# Mutational Trials of a Minibinder Against the Multiubiquitin Domain-Containing Protein

The target was a bacterial multiubiquitin domain-containing protein, and the binder was a small helical minibinder.

Target sequence: MAKDEYIIAVNATEYTLENETVTYEQVVKLAYPDAEIGGNNTFAVTFEHAKEPKQGTLAEGGSVQVKKRNTEFDVVPANRA

Starting binder sequence: NSYSYRGGGEEFDSLEEMLEFFEFERYELRKLIRGASGEERKRLIAEYEEVAQYILITRELIALAN

Both the structures and the direction of each change in binding came from computation, and no measurement has confirmed them.

## The V76 and D74 strands

Trial 1 tested Q53S, a mutation in helix 2 of the binder. Grafting it onto the starting design, the first current lead, was predicted to leave its grip on the target about the same. In the lead, the binder's Q53 rested against the target's V76 and made an H-bond to the backbone of the target's P77. The much shorter S53 only grazed V76, and the H-bond was gone. Serine is probably too small to replace either contact, yet the prediction hardly moved, which suggests that these contacts contributed little in this background. The lead stayed as it was, with Q53 in place.

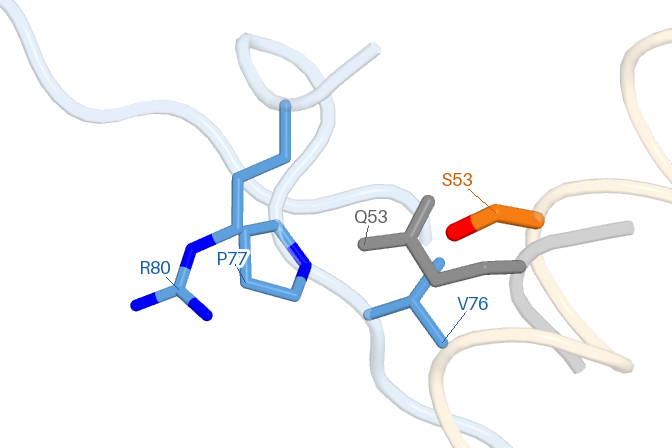
Close-up of Q53S with the target's V76, P77 and R80; the old side chain is gray, the new one orange and the target's residues blue. Dashes in these pictures mark polar contacts in a single prediction; the description keeps to bonds found in a majority of the models.

Trial 2 tested R26K in helix 1 of the binder. The mutation was flagged up for predicted affinity, a plain improvement, and the variant became the current lead. The binder's R26 had formed salt bridges with two acidic strand residues of the target, E48 and D74. K26 kept only the one with D74. Meanwhile the neighboring binder residue Y27 took up an H-bond to E48 and lay against it, and the binder's E49 came to rest on the target's N11. Both side chains at position 26 are positively charged, so charge alone does not separate them. One inference is that the slimmer lysine left room for Y27 at E48.

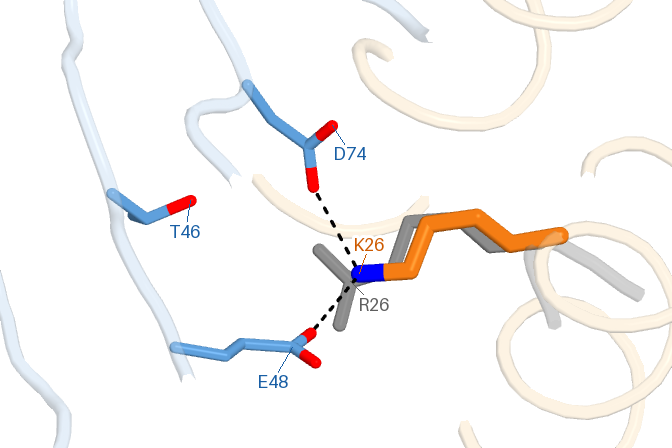
Close-up of R26K with the target's T46, E48 and D74.

## The N11 loop and the A44 strand

Trial 3 tested E49Q in helix 2 of the binder. With E49Q in place, the binder was predicted to bind the target much worse, and the mutation was not carried forward. The binder's E49 had rested against N11, a polar residue in a loop of the target. Q49 is almost the same size but uncharged, and the model could not place it with any certainty. The loss of negative charge may have mattered here, but with the new side chain so poorly defined, the contacts do not explain the size of the drop.

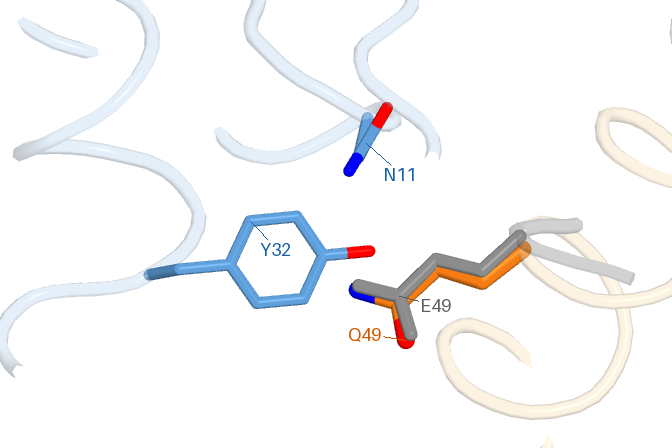
Close-up of E49Q with the target's N11 and Y32.

Trial 4 tested L56H, further along helix 2 of the binder. Grafting this mutation onto the current lead was predicted to improve its grip on the target, and the variant became the new lead. The binder's L56 had lain against the target's A44 and V76, two small or medium-sized nonpolar residues on strands. H56 lay against the same two residues. The listed contacts were therefore identical before and after, and they do not account for the gain. What the trial does show is that a flat, more polar ring was tolerated on this mostly nonpolar patch and was preferred by the prediction.

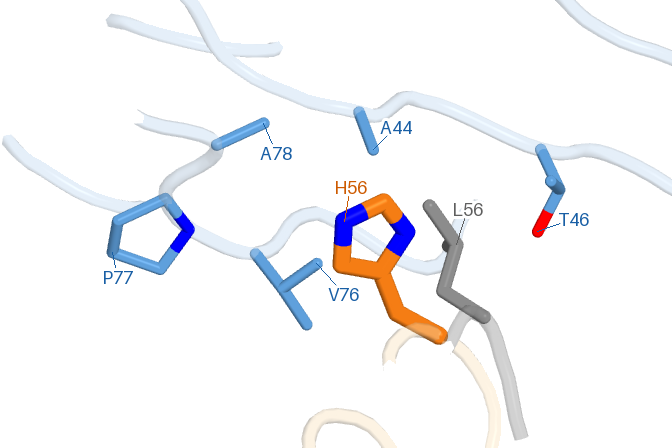
Close-up of L56H with the target's A44, T46, V76, P77 and A78.

Trial 5 tested Y48E in helix 2 of the binder. The mutation was flagged sharply down for predicted affinity, and the lead was kept. The binder's Y48 had been one of its best-connected residues: it lay against the target's N11, A12 and D74, and it also made an H-bond to D74. E48 on the binder, not to be confused with the target's own E48, had no reliable position in the model. The likely reason is that glutamate gives up the aromatic surface and also brings a negative charge toward the negatively charged D74.

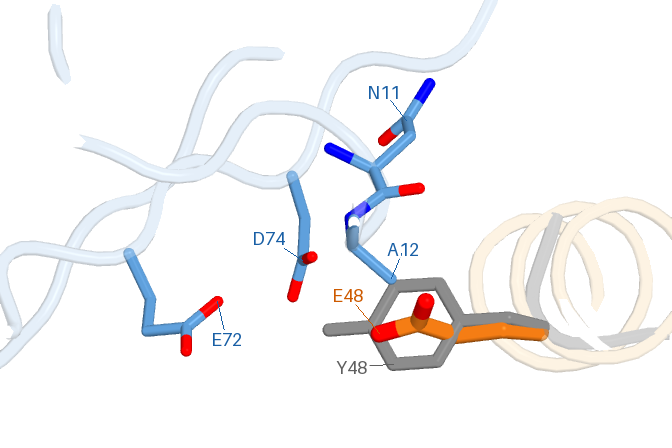
Close-up of Y48E, with the variant laid onto the earlier design's pose, and the target's N11, A12, E72 and D74.

## The acidic strands at E48, E72 and D74

Trial 6 tested R30K in helix 1 of the binder. With R30K in place, the binder was predicted to bind the target worse, and the lead did not change. The binder's R30 had formed salt bridges with three acidic residues of the target, E48, E72 and D74, and had also lain against E72. K30 held only the salt bridge with E72. Nearby, the binder's K26 lost its salt bridge with E48, and Y27 no longer lay against that residue. Lysine keeps the positive charge, but its smaller charged end probably could not serve several acidic partners as arginine did.

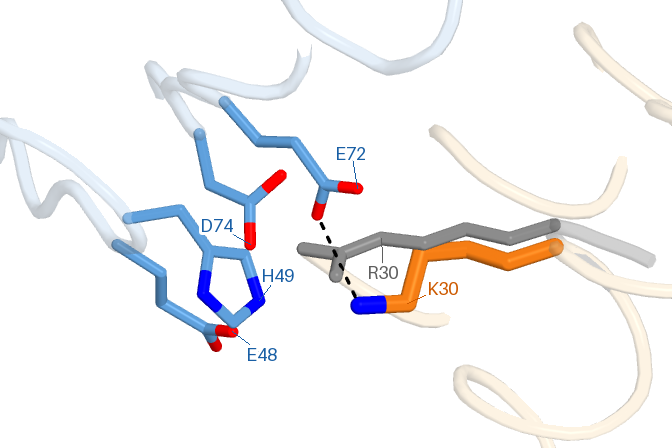
Close-up of R30K with the target's E48, H49, E72 and D74.

Trial 7 tested R30F at the same position. Grafting the mutation onto the current lead was predicted to loosen its grip on the target, so it was dropped. F30 lay against the target's A9, A12 and E72, which gave it nonpolar contacts that R30 had not made. In exchange, all three salt bridges of R30 disappeared, and the binder's Y27 stopped resting against E48. The inference is that the aromatic ring could not make up for a missing positive charge beside so many acidic residues.

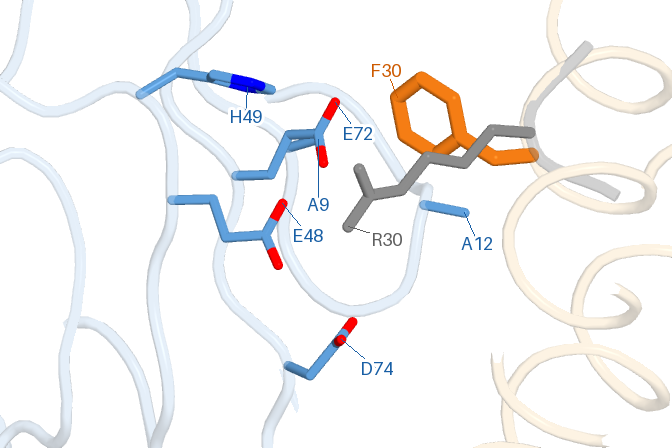
Close-up of R30F with the target's A9, A12, E48, H49, E72 and D74.

Trial 8 returned to helix 2 of the binder with Y48T. The mutation was flagged far down for predicted affinity, and the lead stayed in place. The binder's Y48 had contacted N11, A12 and D74 on the target, with an H-bond to D74. T48 could not be positioned reliably. Threonine still carries a hydroxyl group but is much smaller and has no ring, so it probably offered too little surface to cover the same residues.

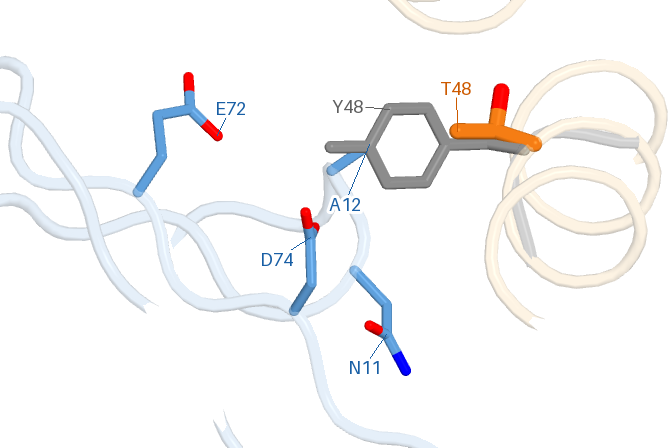
Close-up of Y48T, with the variant laid onto the earlier design's pose, and the target's N11, A12, E72 and D74.

Trial 9 tested R30L in helix 1 of the binder. With R30L in place, the binder was predicted to bind the target much worse, and R30 was retained. Where R30 had bridged the target's E48, E72 and D74, L30 made only faint contact with A12 and E72. Leucine has no charge to offer the acidic residues. It also gained less contact than F30 had, which may be why its predicted loss was the larger of the two.

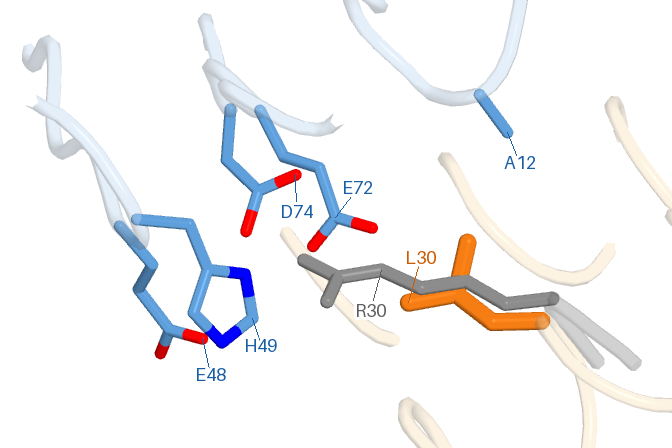
Close-up of R30L with the target's A12, E48, H49, E72 and D74.

Trial 10 tested K26R in helix 1, which put arginine back at a position where the current lead carried lysine. Grafting it onto the lead was predicted to loosen the binder's grip on the target, and K26 was kept. K26 had formed salt bridges with the target's E48 and D74, and R26 formed the same two. The difference lay next door: the binder's Y27 lost both its H-bond to E48 and its packing against that residue. As in Trial 2, the larger arginine may have crowded Y27 away from E48. The two comparisons agree even though the residue at position 56 had changed between them.

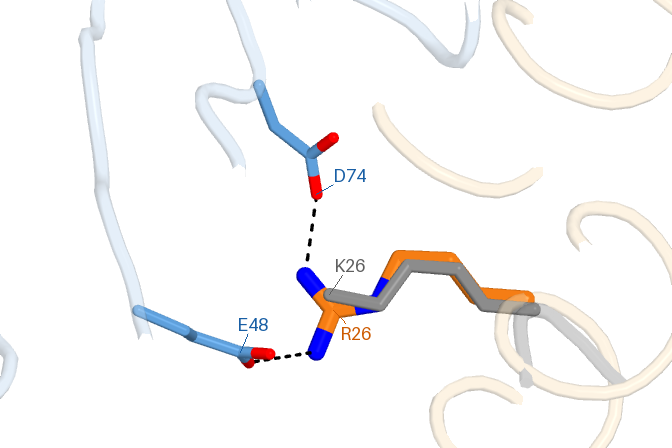
Close-up of K26R with the target's E48 and D74.

## The T46 edge and the N11 loop

Trial 11 tested R59F in helix 2 of the binder. The mutation was flagged down for predicted affinity, a plain loss, and it was not adopted. The binder's R59 had only skimmed the target's T46, and F59 made no lasting contact with the target at all. With so little contact on either side of the change, the interface does not explain the result. Replacing a charged side chain with a greasy one at the margin of the interface may carry a cost of its own, but that remains a guess.

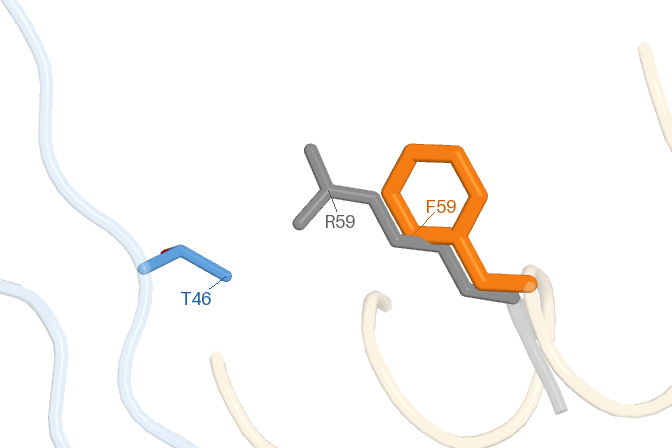
Close-up of R59F with the target's T46.

Trial 12 tested E49N in helix 2 of the binder. With E49N in place, the binder was predicted to bind the target much worse, and the lead was unchanged. Like E49 before it, N49 rested against the target's N11, so the direct contact survived. Elsewhere, the binder's R30 lost its salt bridge with the target's D74. That loss may account for part of the drop, but the contacts give no clear reason for its size. The result does match E49Q in direction and scale, so neither uncharged amide side chain was favored here.

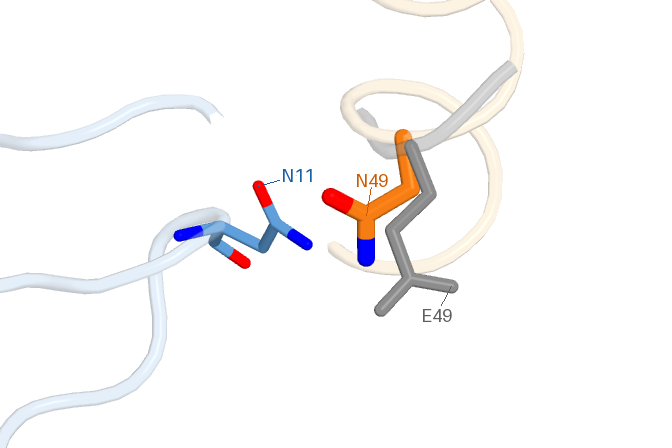
Close-up of E49N with the target's N11.

Trial 13 tested Y48M, again in helix 2 of the binder. Grafting this mutation onto the current lead was predicted to loosen its grip on the target by a wide margin, and Y48 stayed. The original tyrosine had covered the target's N11, A12 and D74 and made an H-bond to D74. M48 had no dependable placement. Methionine is fairly long and nonpolar, so bulk without a ring or a hydroxyl was probably not enough.

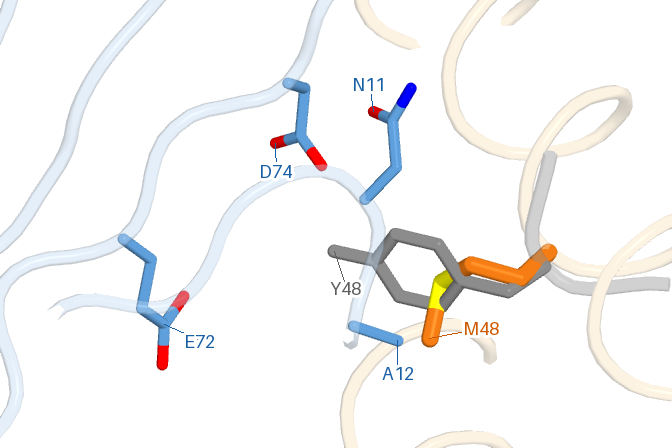
Close-up of Y48M with the target's N11, A12, E72 and D74.

## The E48 strand and its neighbors

Trial 14 tested Y27F in helix 1 of the binder. The mutation was flagged down for predicted affinity, and the lead held its place. The binder's Y27 had made an H-bond to the target's E48 and lain against it. F27 had no stable contact with the target, although the neighboring K26 of the binder now lay against D74. Phenylalanine differs from tyrosine only by the missing hydroxyl, so the likely reason is the lost H-bond, without which the ring did not stay on E48.

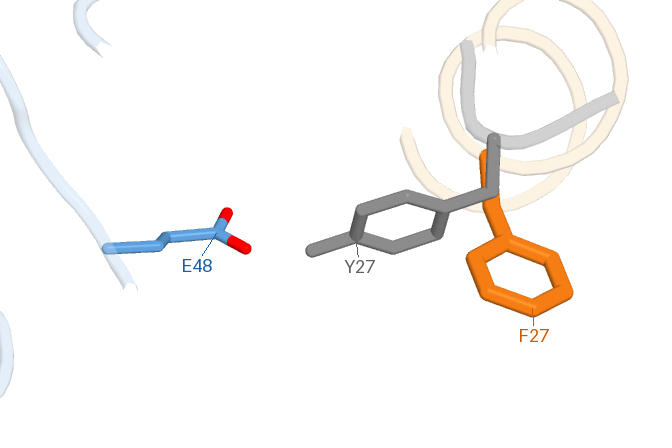
Close-up of Y27F with the target's E48.

Trial 15 tested Y48L in helix 2 of the binder. With Y48L in place, the binder was predicted to bind the target much worse, and the mutation was set aside. The contacts of Y48 with the target's N11, A12 and D74, including the H-bond to D74, had no clear replacement, because L48 could not be placed confidently. Leucine is nonpolar and lacks a ring, so it probably matched neither the surface nor the polar contact that tyrosine supplied.

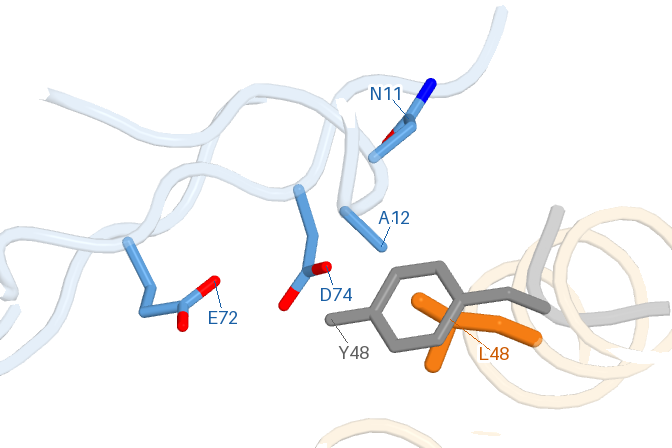
Close-up of Y48L with the target's N11, A12, E72 and D74.

Trial 16 tested Y27K in helix 1 of the binder. Grafting it onto the current lead was predicted to loosen its grip on the target, and Y27 was retained. A positive charge might look well suited to a spot beside the target's E48, but K27 settled into no steady contact. Around it, the binder's K26 lost its salt bridge with E48 and lay against D74, while Q53 came away from V76. The binder's R34 gained a salt bridge with E72. One inference is that a second lysine beside K26 added charge without replacing the tyrosine's H-bond and ring.

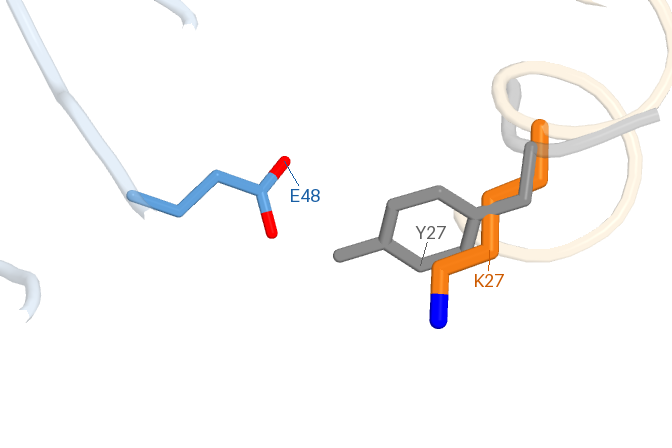
Close-up of Y27K with the target's E48.

Trial 17 tested K26Q in helix 1 of the binder. The mutation was flagged steeply down for predicted affinity, and it was not carried forward. The binder's K26 had formed salt bridges with the target's E48 and D74. Q26 is polar but uncharged, and its position in the model was uncertain. The probable reason is the missing positive charge, since glutamine cannot form a salt bridge with either acidic residue.

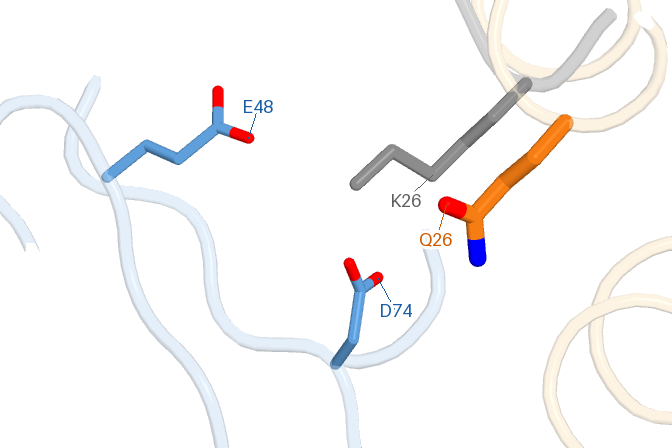
Close-up of K26Q with the target's E48 and D74.

Trial 18 tested Y27N in helix 1 of the binder. With Y27N in place, the binder was predicted to bind the target worse, and the lead remained. N27 kept neither the H-bond to the target's E48 nor the packing against it, while the binder's K26 again lay against D74. Asparagine is polar but much smaller than tyrosine, so it was probably too short to hold on to E48.

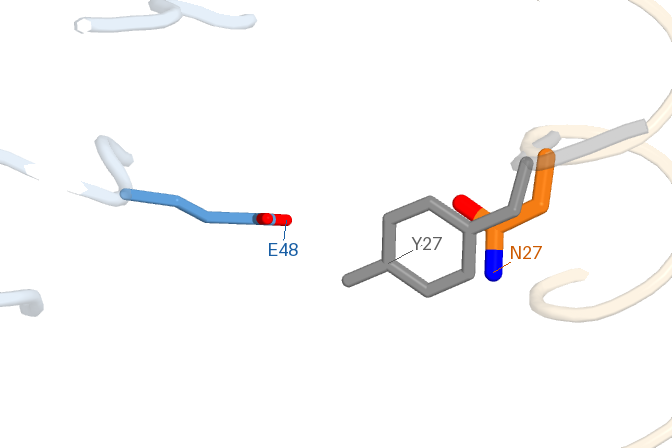
Close-up of Y27N with the target's E48.

## The N11 loop

Trial 19 tested E49Y in helix 2 of the binder. Grafting the mutation onto the current lead was predicted to improve its grip on the target by a large margin, and the variant became the new lead. The binder's E49 had touched only the target's N11. Y49 lay against both N11 and the loop residue Y32, and its side chain made an H-bond to the backbone of A31, at a helix position next to Y32. The binder's Q53 also came to rest against the target's P77. The likely reason is that tyrosine combines a broad aromatic surface with a polar hydroxyl, which let it use more of this region than glutamate had.

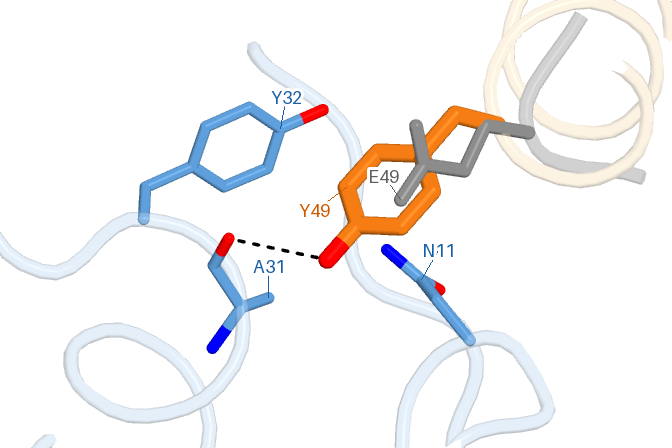
Close-up of E49Y with the target's N11, A31 and Y32.

The best design overall was the one that emerged from Trial 19. It carried R26K, L56H and E49Y, and it was predicted to bind far better than the starting design.

Final binder sequence: NSYSYRGGGEEFDSLEEMLEFFEFEKYELRKLIRGASGEERKRLIAEYYEVAQYIHITRELIALAN

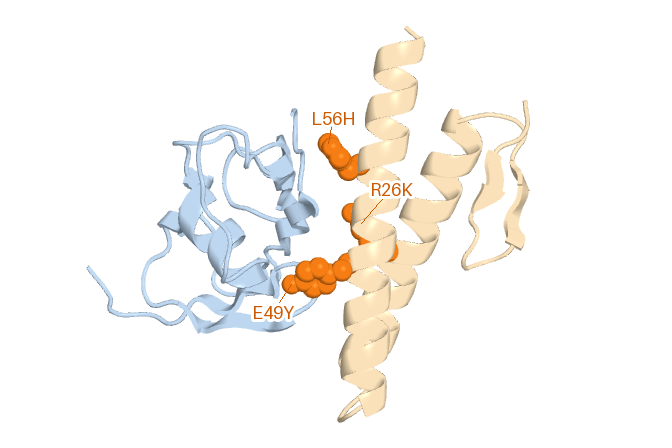
The whole final complex, with the target in pale blue, the binder in pale orange and the side chains that differ from the start shown as orange spheres.

## What this target wants from a binder

The predictions favored a binder that meets the target's acidic strand residues, E48, E72 and D74, with positive charge from helix 1. Position 30 of the binder called for arginine: lysine kept only part of its salt-bridge network, and phenylalanine and leucine kept none of it. Position 26 also called for a positive charge, since uncharged glutamine was predicted to be much worse. Lysine was preferred there over arginine in both direct comparisons, possibly because it left Y27 free to reach E48.

Two tyrosines already present in the starting design were best left alone. At position 27, phenylalanine, lysine and asparagine all lost the contact with the target's E48 and were all predicted to be worse. At position 48, glutamate, threonine, methionine and leucine were all predicted to be much worse. Each of them lacked the ring, and none reproduced the tyrosine's contacts with N11, A12 and D74.

Position 49, facing the target's N11 loop, rewarded a large aromatic side chain with a polar group. Tyrosine was strongly favored, while glutamine and asparagine fell well below the original glutamate. The negative charge of glutamate was therefore not essential, but swapping it for a small amide was a poor exchange.

The remaining positions support softer conclusions. Histidine was favored over leucine at position 56, against A44 and V76, for reasons the contacts do not reveal. Serine at position 53 changed little when it was tried on the starting design, but it was never retested once Q53 had gained its contact with P77. Phenylalanine at position 59 was disfavored even though that residue hardly met the target.

For a new binder to this site, the predictions favor placing arginine and lysine opposite the acidic strands and tyrosines where a ring and an H-bond can work together. They advise against removing positive charge at positions 26 and 30, or trimming the tyrosines to smaller or purely nonpolar side chains. Whether any of these designs binds in reality is still unknown.